# Nanobody variants against a Bacillariophyta uL11 C-terminal domain-containing protein

The target was the large ribosomal subunit protein uL11 C-terminal domain-containing protein from Bacillariophyta.

Target sequence: MTPSASSLVMKALNEPVRDRKKEKNIVHNGNITLDQVIDIARQMRERSMAKELSGTVKEILGTANSIGCTVNGENPRDVQSAIDDGEVEIPDE

Starting nanobody, numbered sequentially along the chain: QVQLVESGGALVQPGGSLRLSCAASGFTVSDYNPRWYRQAPGKEREWVAGMWSGSDIISYEDSVKGRFTISRDDARNTVYLQMNSLKPEDTAVYYCNVRNYNEYWGQGTQVTVSS

The predicted pose of the binder on its target:
């Protein structure tokens, strides 16, 4: 059984972080890296309706947003916008 | 106190090269996602290049791919933009930006590509 997107994001959030010197007044439920998001998207590829990996990545960013975590310290919706604007080059695979 | 200071902007002939530097003080640049933007006269600021710290992802705007290289030297706490094969349309003020939970901008450095 393929794990859900939210369970994979929650698993990534429980992995050790190298630096937790984040601003104390920033409201978020943890942080994952863009590499972790891409890795999750690869695991979810067969269940995704998206034609390309970048579409699956945006789906995972939507899940991160619902959970309330950040990606590379940034708001997941801002990362989605960066992908849409061509500011983030997502691998084909 | 937090600062980003760009340098290296100059007047250069078409086909020339420049390296822009963006020195950070008051914070560690490797904790942030560095970006370069540029703004030509009368135009909106546009994204040029970016990197995502902690990942292998580096991205470039299409017109600069293969000519520009963004990089970072953590020992010097500095971000670079190597600009090769410069064209007149690259003329702009170049801004360094870093972002994560916070966002900081430099003051800009002028690059002019003209005969």
């Amino acid at each position: 059984m393929t794990p859900s997107a939210s369970s994979l994001v929650m698993k990534a959030l429980n992995e050790p972080v190298r630096d937790r010197k984040k601003e104390k007044n920033i409201v978020h439920n943890g942080n994952i890296t863009l590499d972790q998001v891409i890795d999750i998207a690869r695991q979810m590829r067969e269940r995704s309706m998206a034609k390309e990996l970048s579409g699956t990545v945006k789906e995972i960013l939507g899940t991160a947003n619902s959970i309330g975590c950040t990606v590379n310290g940034e708001n997941p919706r801002d990362v989605q916008s960066a992908i849409d604007d061509g500011e983030v080059e997502i691998p084909d695979e | 106190q937090v600062q980003l200071v760009e340098s290296g902007g100059a007047l250069v002939q078409p086909g020339g090269s420049l390296r822009l530097s963006c020195a950070a003080s008051g914070f560690t640049v490797s904790d942030y996602n560095p970006r370069w933007y540029r703004q030509a006269p009368g135009k909106e600021r546009e994204w040029v290049a970016g990197m995502w710290s902690g990942s292998d992802i580096i991205s470039y705007e299409d017109s600069v791919k293969g000519r520009f290289t963004i990089s970072r030297d953590d020992a010097r706490n500095t971000v670079y933009l190597q600009m090769n094969s410069l064209k007149p349309e690259d003329t702009a003020v170049y801004y360094c930006n870093v972002r994560n939970y916070n966002e900081y901008w430099g003051q800009g450095t002028q690059v002019t590509v003209s005969s």

All structures and effects on binding were computed, and none was measured experimentally.

## 1. p.Gly54Leu + p.Arg99Tyr

Binder Gly54 in CDR2 grazed target Arg18 and Asp35, while Arg99 in CDR3 formed salt bridges with target Glu74 and Asp78. The candidate showed a large predicted loss against its parent, the starting design. No reliable binding mode emerged. Removing a positive charge from an acidic patch was a plausible cause, although leucine could also have strained the loop.

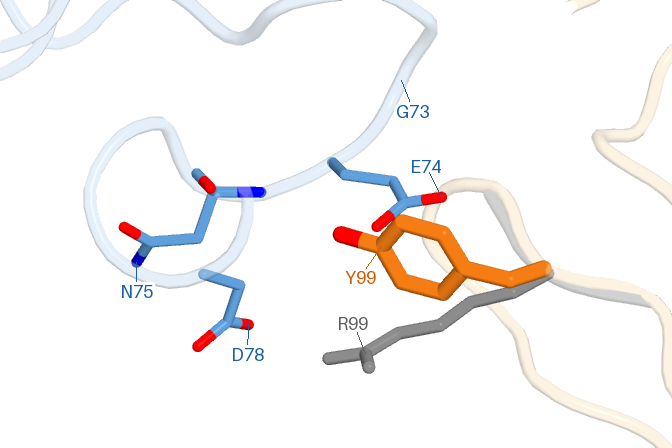
p.Arg99Tyr overlaid on the parent's pose near target Glu74 and Asp78, with the old side chain gray, the new one orange and target residues blue. In every panel, a dashed line is a polar contact in that particular model; the discussion ignores those that don't recur across predictions.

## 2. p.Asp56Ser + p.Arg99Lys

Binder Asp56 in CDR2 hydrogen-bonded through its backbone to target Asp35, placing like charges close together. Arg99 paired with target Glu74 and Asp78. Predicted affinity increased, and the candidate became the parent.

Ser56 kept the backbone bond and added a side-chain bond to target Asp35, to which binder Ser55 now also bonded. Lys99 retained the Asp78 salt bridge but only rested against Glu74. Binder Tyr101 lost its hydrogen bond to target Thr70 and its packing against Gly73. Relief of charge repulsion probably outweighed these losses, though neither change was tested alone.

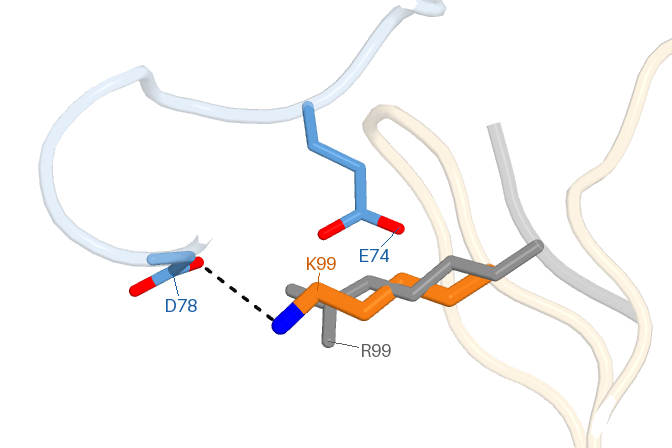
p.Arg99Lys beside target Glu74 and Asp78.

## 3. p.Ser30Arg + p.Ile57Gly

Binder Ser30 in CDR1 had no lasting contact, whereas Ile57 in CDR2 lay against the helical target residues Leu34 and Ile38. Computed binding went down sharply. Neither new residue engaged the target, and binder Trp52 also lost contact with Leu34. Deleting the isoleucine side chain probably removed a hydrophobic support and loosened CDR2.

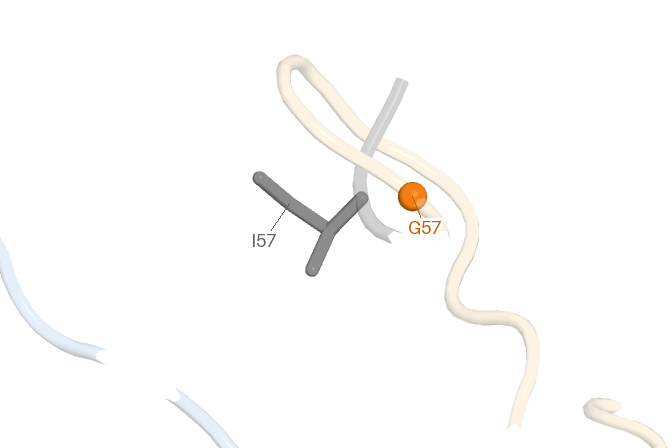
p.Ile57Gly with the old binder overlaid on the new pose and no target residue near enough to draw.

## 4. p.Trp52Phe + p.Ser55Thr

In CDR2, binder Trp52 contacted target Leu34, Asn72, Glu74, Val79 and Val88, and Ser55 touched and hydrogen-bonded to target Asp35. The result was a predicted gain, and both changes were carried forward.

Phe52 preserved the tryptophan's contacts except that with Glu74, and Thr55 sat against Asp35 without the hydrogen bond. The smaller ring may have fitted the leucine and valine surface better, but the contacts alone did not explain the gain.

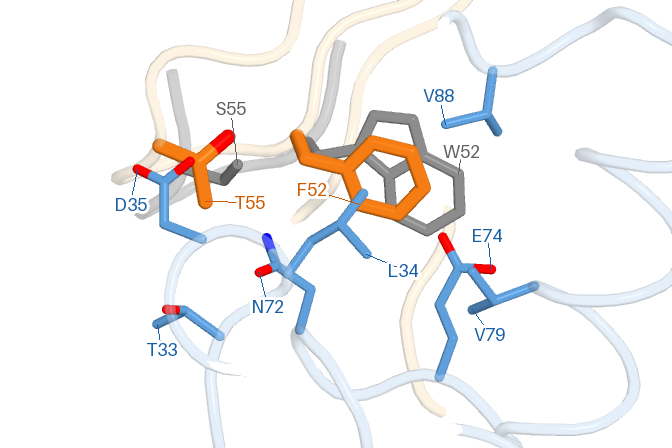
p.Trp52Phe + p.Ser55Thr among target Leu34, Asp35, Asn72, Glu74, Val79 and Val88.

## 5. p.Phe52Arg + p.Ile58Leu

Binder Phe52 covered target Leu34, Asn72, Val79 and Val88, while Ile58, also in CDR2, only brushed target Glu89. Predicted affinity was far lower, and the complex could not be modelled with confidence. Arginine was the likelier cause, since burying a charge against aliphatic side chains is costly.

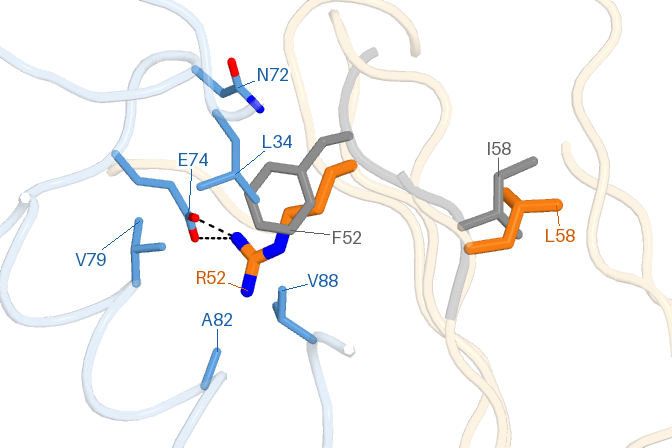
p.Phe52Arg + p.Ile58Leu with target Leu34, Asn72, Glu74, Val79 and Val88.

## 6. p.Arg35Lys + p.Ser59Thr

Binder Arg35 in CDR1 formed a salt bridge with target Glu74. Ser59 in CDR2 lay along target Val88 and Glu89, bonding to the Glu89 backbone. Predicted affinity decreased.

Thr59 kept those interactions and also reached target Glu87, and binder Phe52 picked up a contact with Glu74. Lys35, however, made only marginal contact with Glu74, which suggested that the shorter side chain could not sustain that salt bridge.

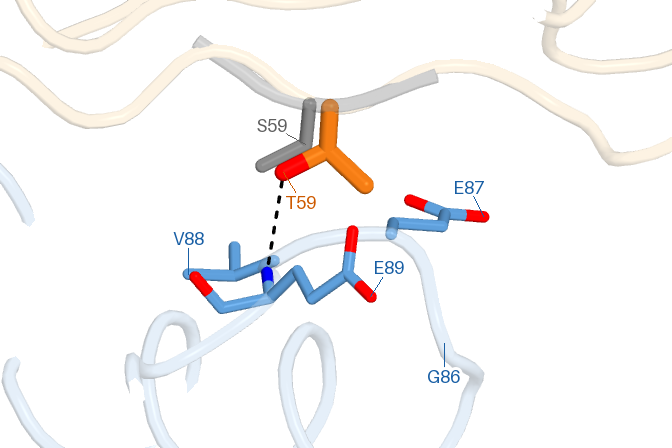
p.Ser59Thr beside target Gly86, Glu87, Val88 and Glu89.

## 7. p.Asn33Asp + p.Tyr101Arg

Binder Asn33 in CDR1 hydrogen-bonded to target Asn72 and Glu74. Tyr101 in CDR3 rested on target Ile26 and Thr70 and made a backbone-to-backbone bond with Gly73. A large predicted loss followed, with no dependable placement of the binder. Aspartate would have replaced a hydrogen-bond donor with a negative charge near Glu74, and arginine would have put a charge on a partly nonpolar surface. Either could have been responsible.

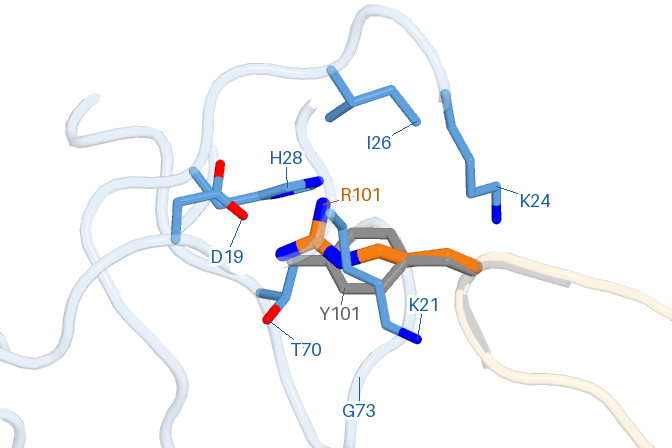
p.Tyr101Arg overlaid on the parent's pose near target Lys21, Lys24, Ile26, His28 and Thr70.

## 8. p.Phe52Lys + p.Tyr101Trp

Binder Phe52 occupied the target patch formed by Leu34, Val79 and Val88, and Tyr101 touched target Ile26, Thr70 and Gly73. Computed binding fell steeply, and the binding mode was unresolved. As with arginine, a charged side chain at position 52 probably suited the hydrophobic patch poorly. The effect of the bulkier Trp101 could not be separated.

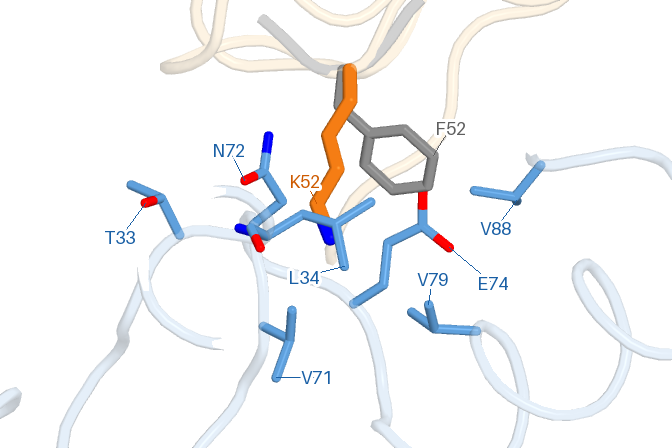
p.Phe52Lys overlaid on the parent's pose near target Leu34, Asn72, Glu74, Val79 and Val88.

## 9. p.Phe52Ile + p.Tyr101Lys

These changes replaced the same binder rings, Phe52 over target Leu34, Val79 and Val88, and Tyr101 over target Ile26 and Thr70. Predicted affinity was much lower than the parent's. The model gave no trustworthy arrangement. Isoleucine, although hydrophobic, may have lacked the reach of a flat ring, while Lys101 brought a charge to the Ile26 surface.

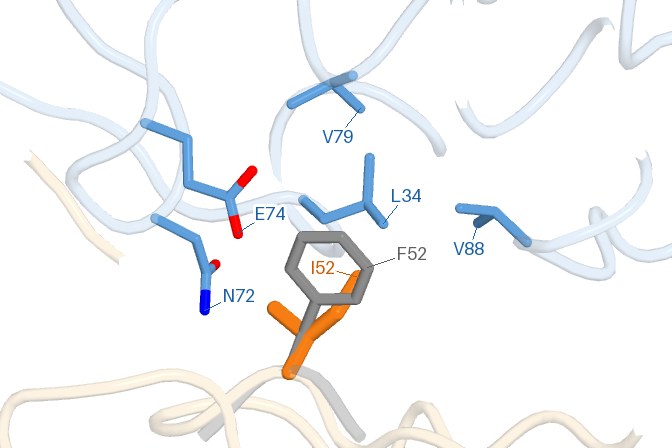
p.Phe52Ile overlaid on the parent's pose near target Leu34, Asn72, Val79 and Val88.

## 10. p.Thr55Tyr + p.Tyr101Phe

Binder Thr55 sat against target Asp35, and Tyr101 contacted target Ile26, Thr70 and Gly73. The pair produced a large predicted loss.

Phe101 kept the tyrosine's contacts and added target His28, but Tyr55 found no stable partner. Despite new contacts elsewhere, binder Asn33 and Ser53 each lost a bond to target Asn72, and Ser56 lost its backbone bond to target Asp35. This pattern suggested that the bulky Tyr55 had displaced CDR2.

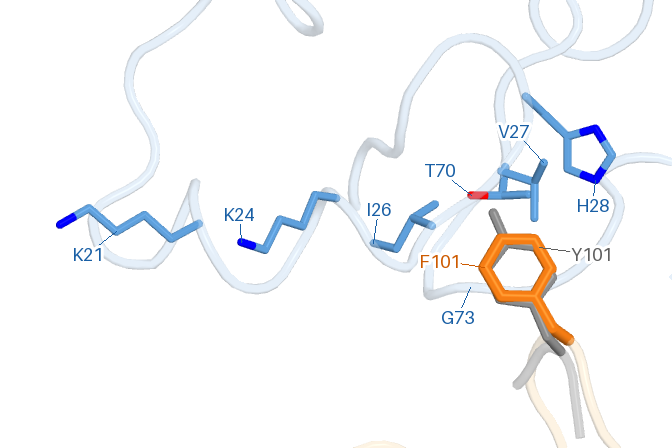
p.Tyr101Phe beside target Ile26, His28, Thr70 and Gly73.

## 11. p.Arg35Lys + p.Phe52Pro

Binder Arg35 paired with target Glu74, and Phe52 spanned target Leu34, Asn72, Val79 and Val88. Predicted affinity decreased greatly.

Lys35 formed a salt bridge with target Glu87 instead, while Pro52 only skimmed Asn72 and Val88. Binder Asn33 lost a bond to Asn72, and Ser56 its backbone bond to target Asp35. Proline probably left the hydrophobic patch uncovered and may have distorted the backbone.

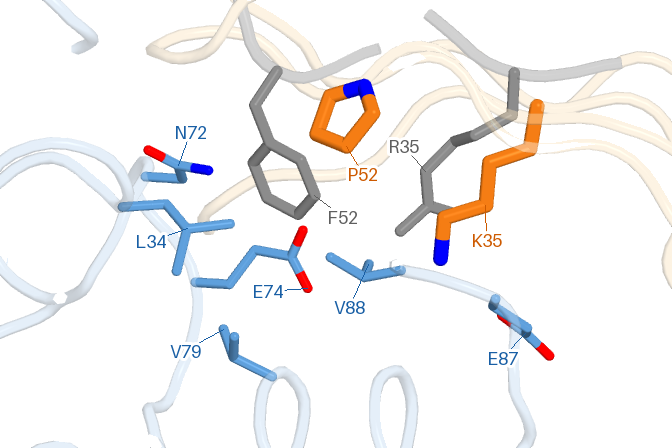
p.Arg35Lys + p.Phe52Pro with target Leu34, Asn72, Glu74, Glu87 and Val88.

## 12. p.Thr55Trp + p.Ser59Ile

Binder Thr55 touched target Asp35, and Ser59 lay on target Val88 while bonding to the Glu89 backbone. Computed binding went far down, and no credible complex was obtained. Tryptophan was probably too large to fit against the Asp35 helix, and isoleucine had no hydroxyl to offer the Glu89 backbone.

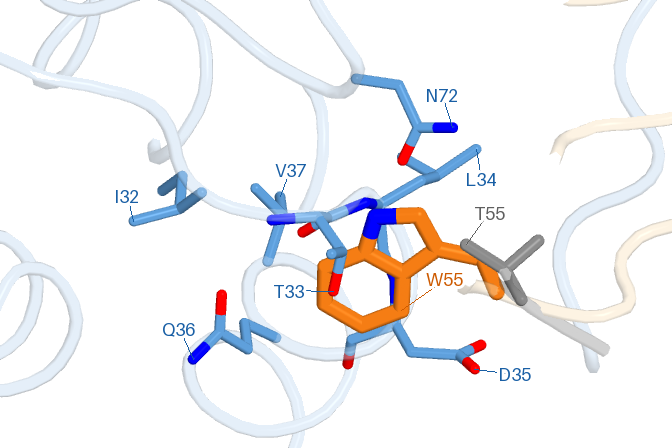
p.Thr55Trp overlaid on the parent's pose near target Thr33, Leu34, Asp35 and Gln36.

## 13. p.Ile57Val + p.Tyr101Leu

Binder Ile57 contacted target Leu34 and Ile38. Tyr101 rested on target Ile26 and Thr70, with a backbone bond to Gly73. Predicted affinity was higher, and this candidate became the parent.

Val57 retained Leu34 but not Ile38, and Leu101 retained Thr70 and the Gly73 bond but not Ile26. No new contact accounted for the gain. Smaller hydrophobic side chains may have let the loops settle more easily while preserving the main contacts.

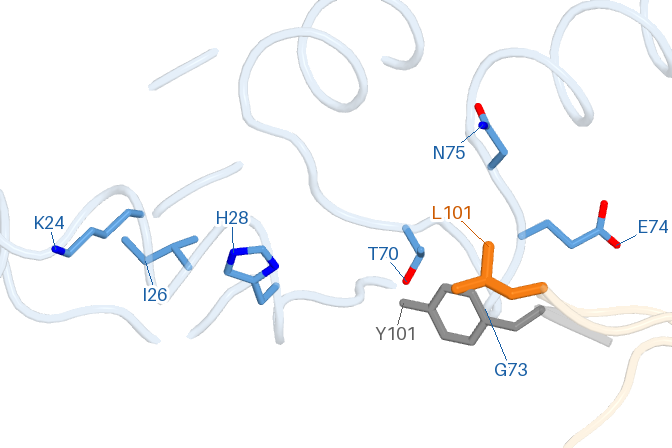
p.Tyr101Leu with target Ile26, His28, Thr70 and Gly73.

## 14. p.Thr55Ile + p.Lys99Ser

Binder Thr55 abutted target Asp35, while Lys99 lay against target Glu74 and formed a salt bridge with Asp78. There was a large predicted loss, and the binder's position was uncertain. Serine could supply neither the charge nor the length for that bridge, echoing the removal of charge in candidate 1. Isoleucine beside the Asp35 carboxylate may have added to the cost.

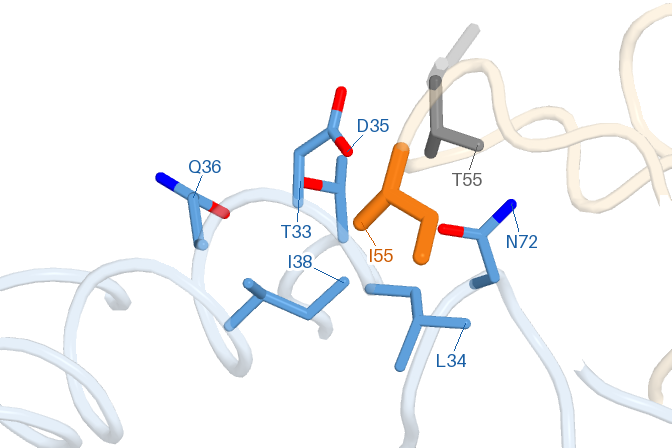
p.Thr55Ile overlaid on the parent's pose near target Thr33, Leu34, Asp35 and Ile38.

## 15. p.Thr55Lys + p.Ile58Lys

Binder Thr55 contacted target Asp35, and Ile58 lay at the fringe of target Glu89. Predicted affinity dropped substantially.

Neither lysine made a persistent contact, despite the acidic residues nearby. Binder Asn33 and Ser53 each lost a bond to target Asn72, and Ser56 lost its backbone bond to Asp35. The long side chains apparently shifted CDR2 without reaching a geometry suited to salt bridges.

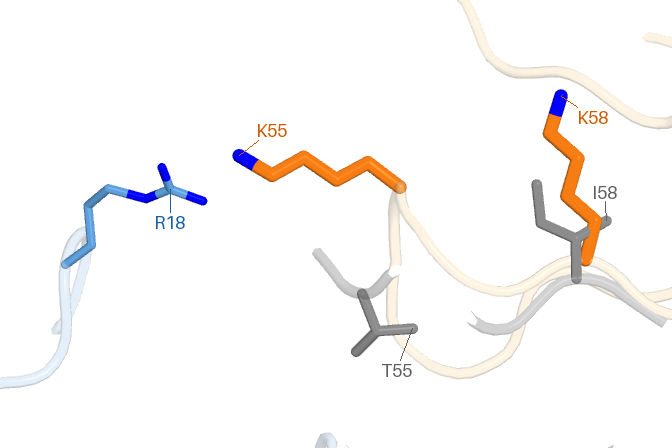
p.Thr55Lys + p.Ile58Lys with target Arg18 and the old binder overlaid on the new pose.

## 16. p.Asn33Ser + p.Ser56Thr

Binder Asn33 bonded to target Glu74 and to both the side chain and backbone of Asn72. Ser56 bonded to target Asp35 through its hydroxyl and backbone. Computed binding was much weaker, and modelling yielded no convincing orientation. Serine was probably too short to reproduce the asparagine's network, and the extra methyl group of Thr56 may have crowded Asp35.

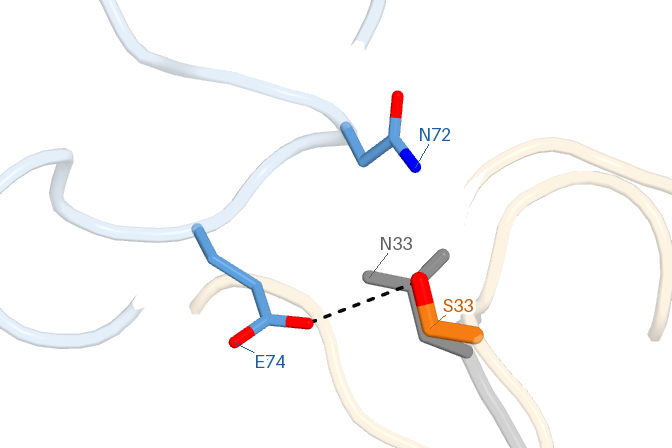
p.Asn33Ser beside target Asn72 and Glu74.

## 17. p.Ser53Gly + p.Thr55Ser

In CDR2, binder Ser53 made a backbone hydrogen bond to target Asn72, and Thr55 leaned on target Asp35. The candidate gave a predicted loss.

Gly53 only grazed Asn72, and Ser55 had no consistent contact. Binder Ser56 lost its bonds to Asp35, and Asn33 a bond to Asn72. Because earlier parents had accommodated Ser55, added flexibility from glycine was the likelier explanation.

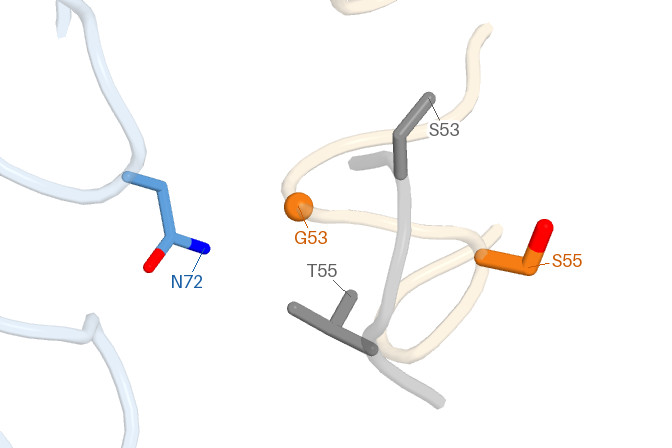
p.Ser53Gly + p.Thr55Ser with target Asn72 and the old binder overlaid on the new pose.

## 18. p.Phe52Ile + p.Ser59Leu

Binder Phe52 contacted target Leu34, Asn72, Val79 and Val88, and Ser59 touched target Val88 and bonded to the Glu89 backbone. Predicted affinity was markedly lower, with no well-defined complex. Loss of the ring and of the hydroxyl could both have contributed. Ile52 had now appeared with different partners in large predicted losses, which cast suspicion on it without isolating it.

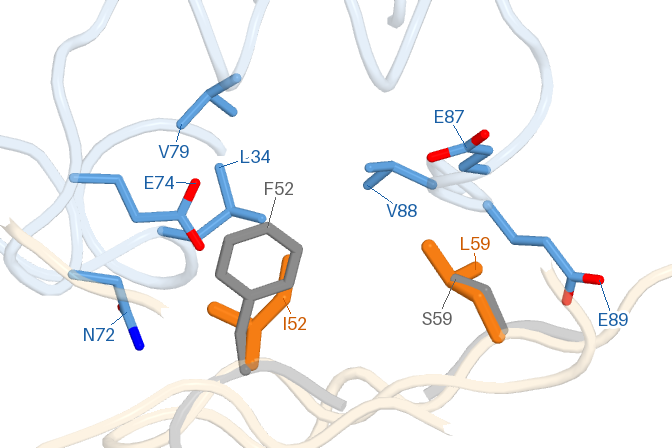
p.Phe52Ile + p.Ser59Leu overlaid on the parent's pose near target Leu34, Val79, Val88 and Glu89.

## Final design

Candidate 13 was the best overall, carrying p.Trp52Phe + p.Ser55Thr + p.Asp56Ser + p.Ile57Val + p.Arg99Lys + p.Tyr101Leu. Its predicted affinity was far higher than that of the starting design, and its interface was modelled with moderate confidence. Framework residues also took part: binder Trp47 lay against target Glu87, while the Tyr60 backbone and the Lys65 side chain engaged target Glu89.

Final sequence: QVQLVESGGALVQPGGSLRLSCAASGFTVSDYNPRWYRQAPGKEREWVAGMFSGTSVISYEDSVKGRFTISRDDARNTVYLQMNSLKPEDTAVYYCNVKNLNEYWGQGTQVTVSS

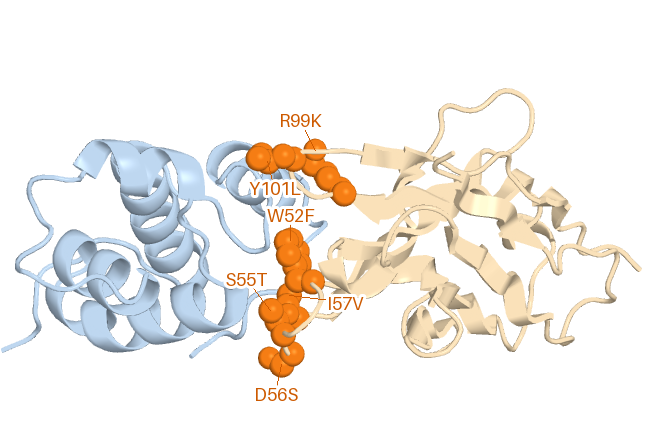
The final complex, with the target pale blue, the binder pale orange and side chains differing from the start shown as orange spheres.

## What the predictions favored

Because changes were always paired, these preferences were inferences. The predictions favored an aromatic ring at binder position 52, with phenylalanine covering target Leu34, Val79 and Val88. Valine or isoleucine at 57 supported it, and leucine at 101 rested on target Thr70 while keeping the backbone bond to Gly73.

Around this core, they favored small, neutral, polar binder residues: Asn33 and Ser53 at target Asn72, Thr55 and Ser56 at target Asp35, and Ser59 at the target Glu89 backbone. They also favored a positive charge at binder position 99, facing target Glu74 and Asp78, and retention of Arg35, although its salt bridge was not seen in the final model.

The predictions argued against placing acidic binder residues beside target Asp35 or Glu74, nonaromatic residues at 52, or an uncharged residue at 99. Also disfavored were side chains larger than threonine at 55 or 59, glycine at 53 or 57, and basic residues at 101.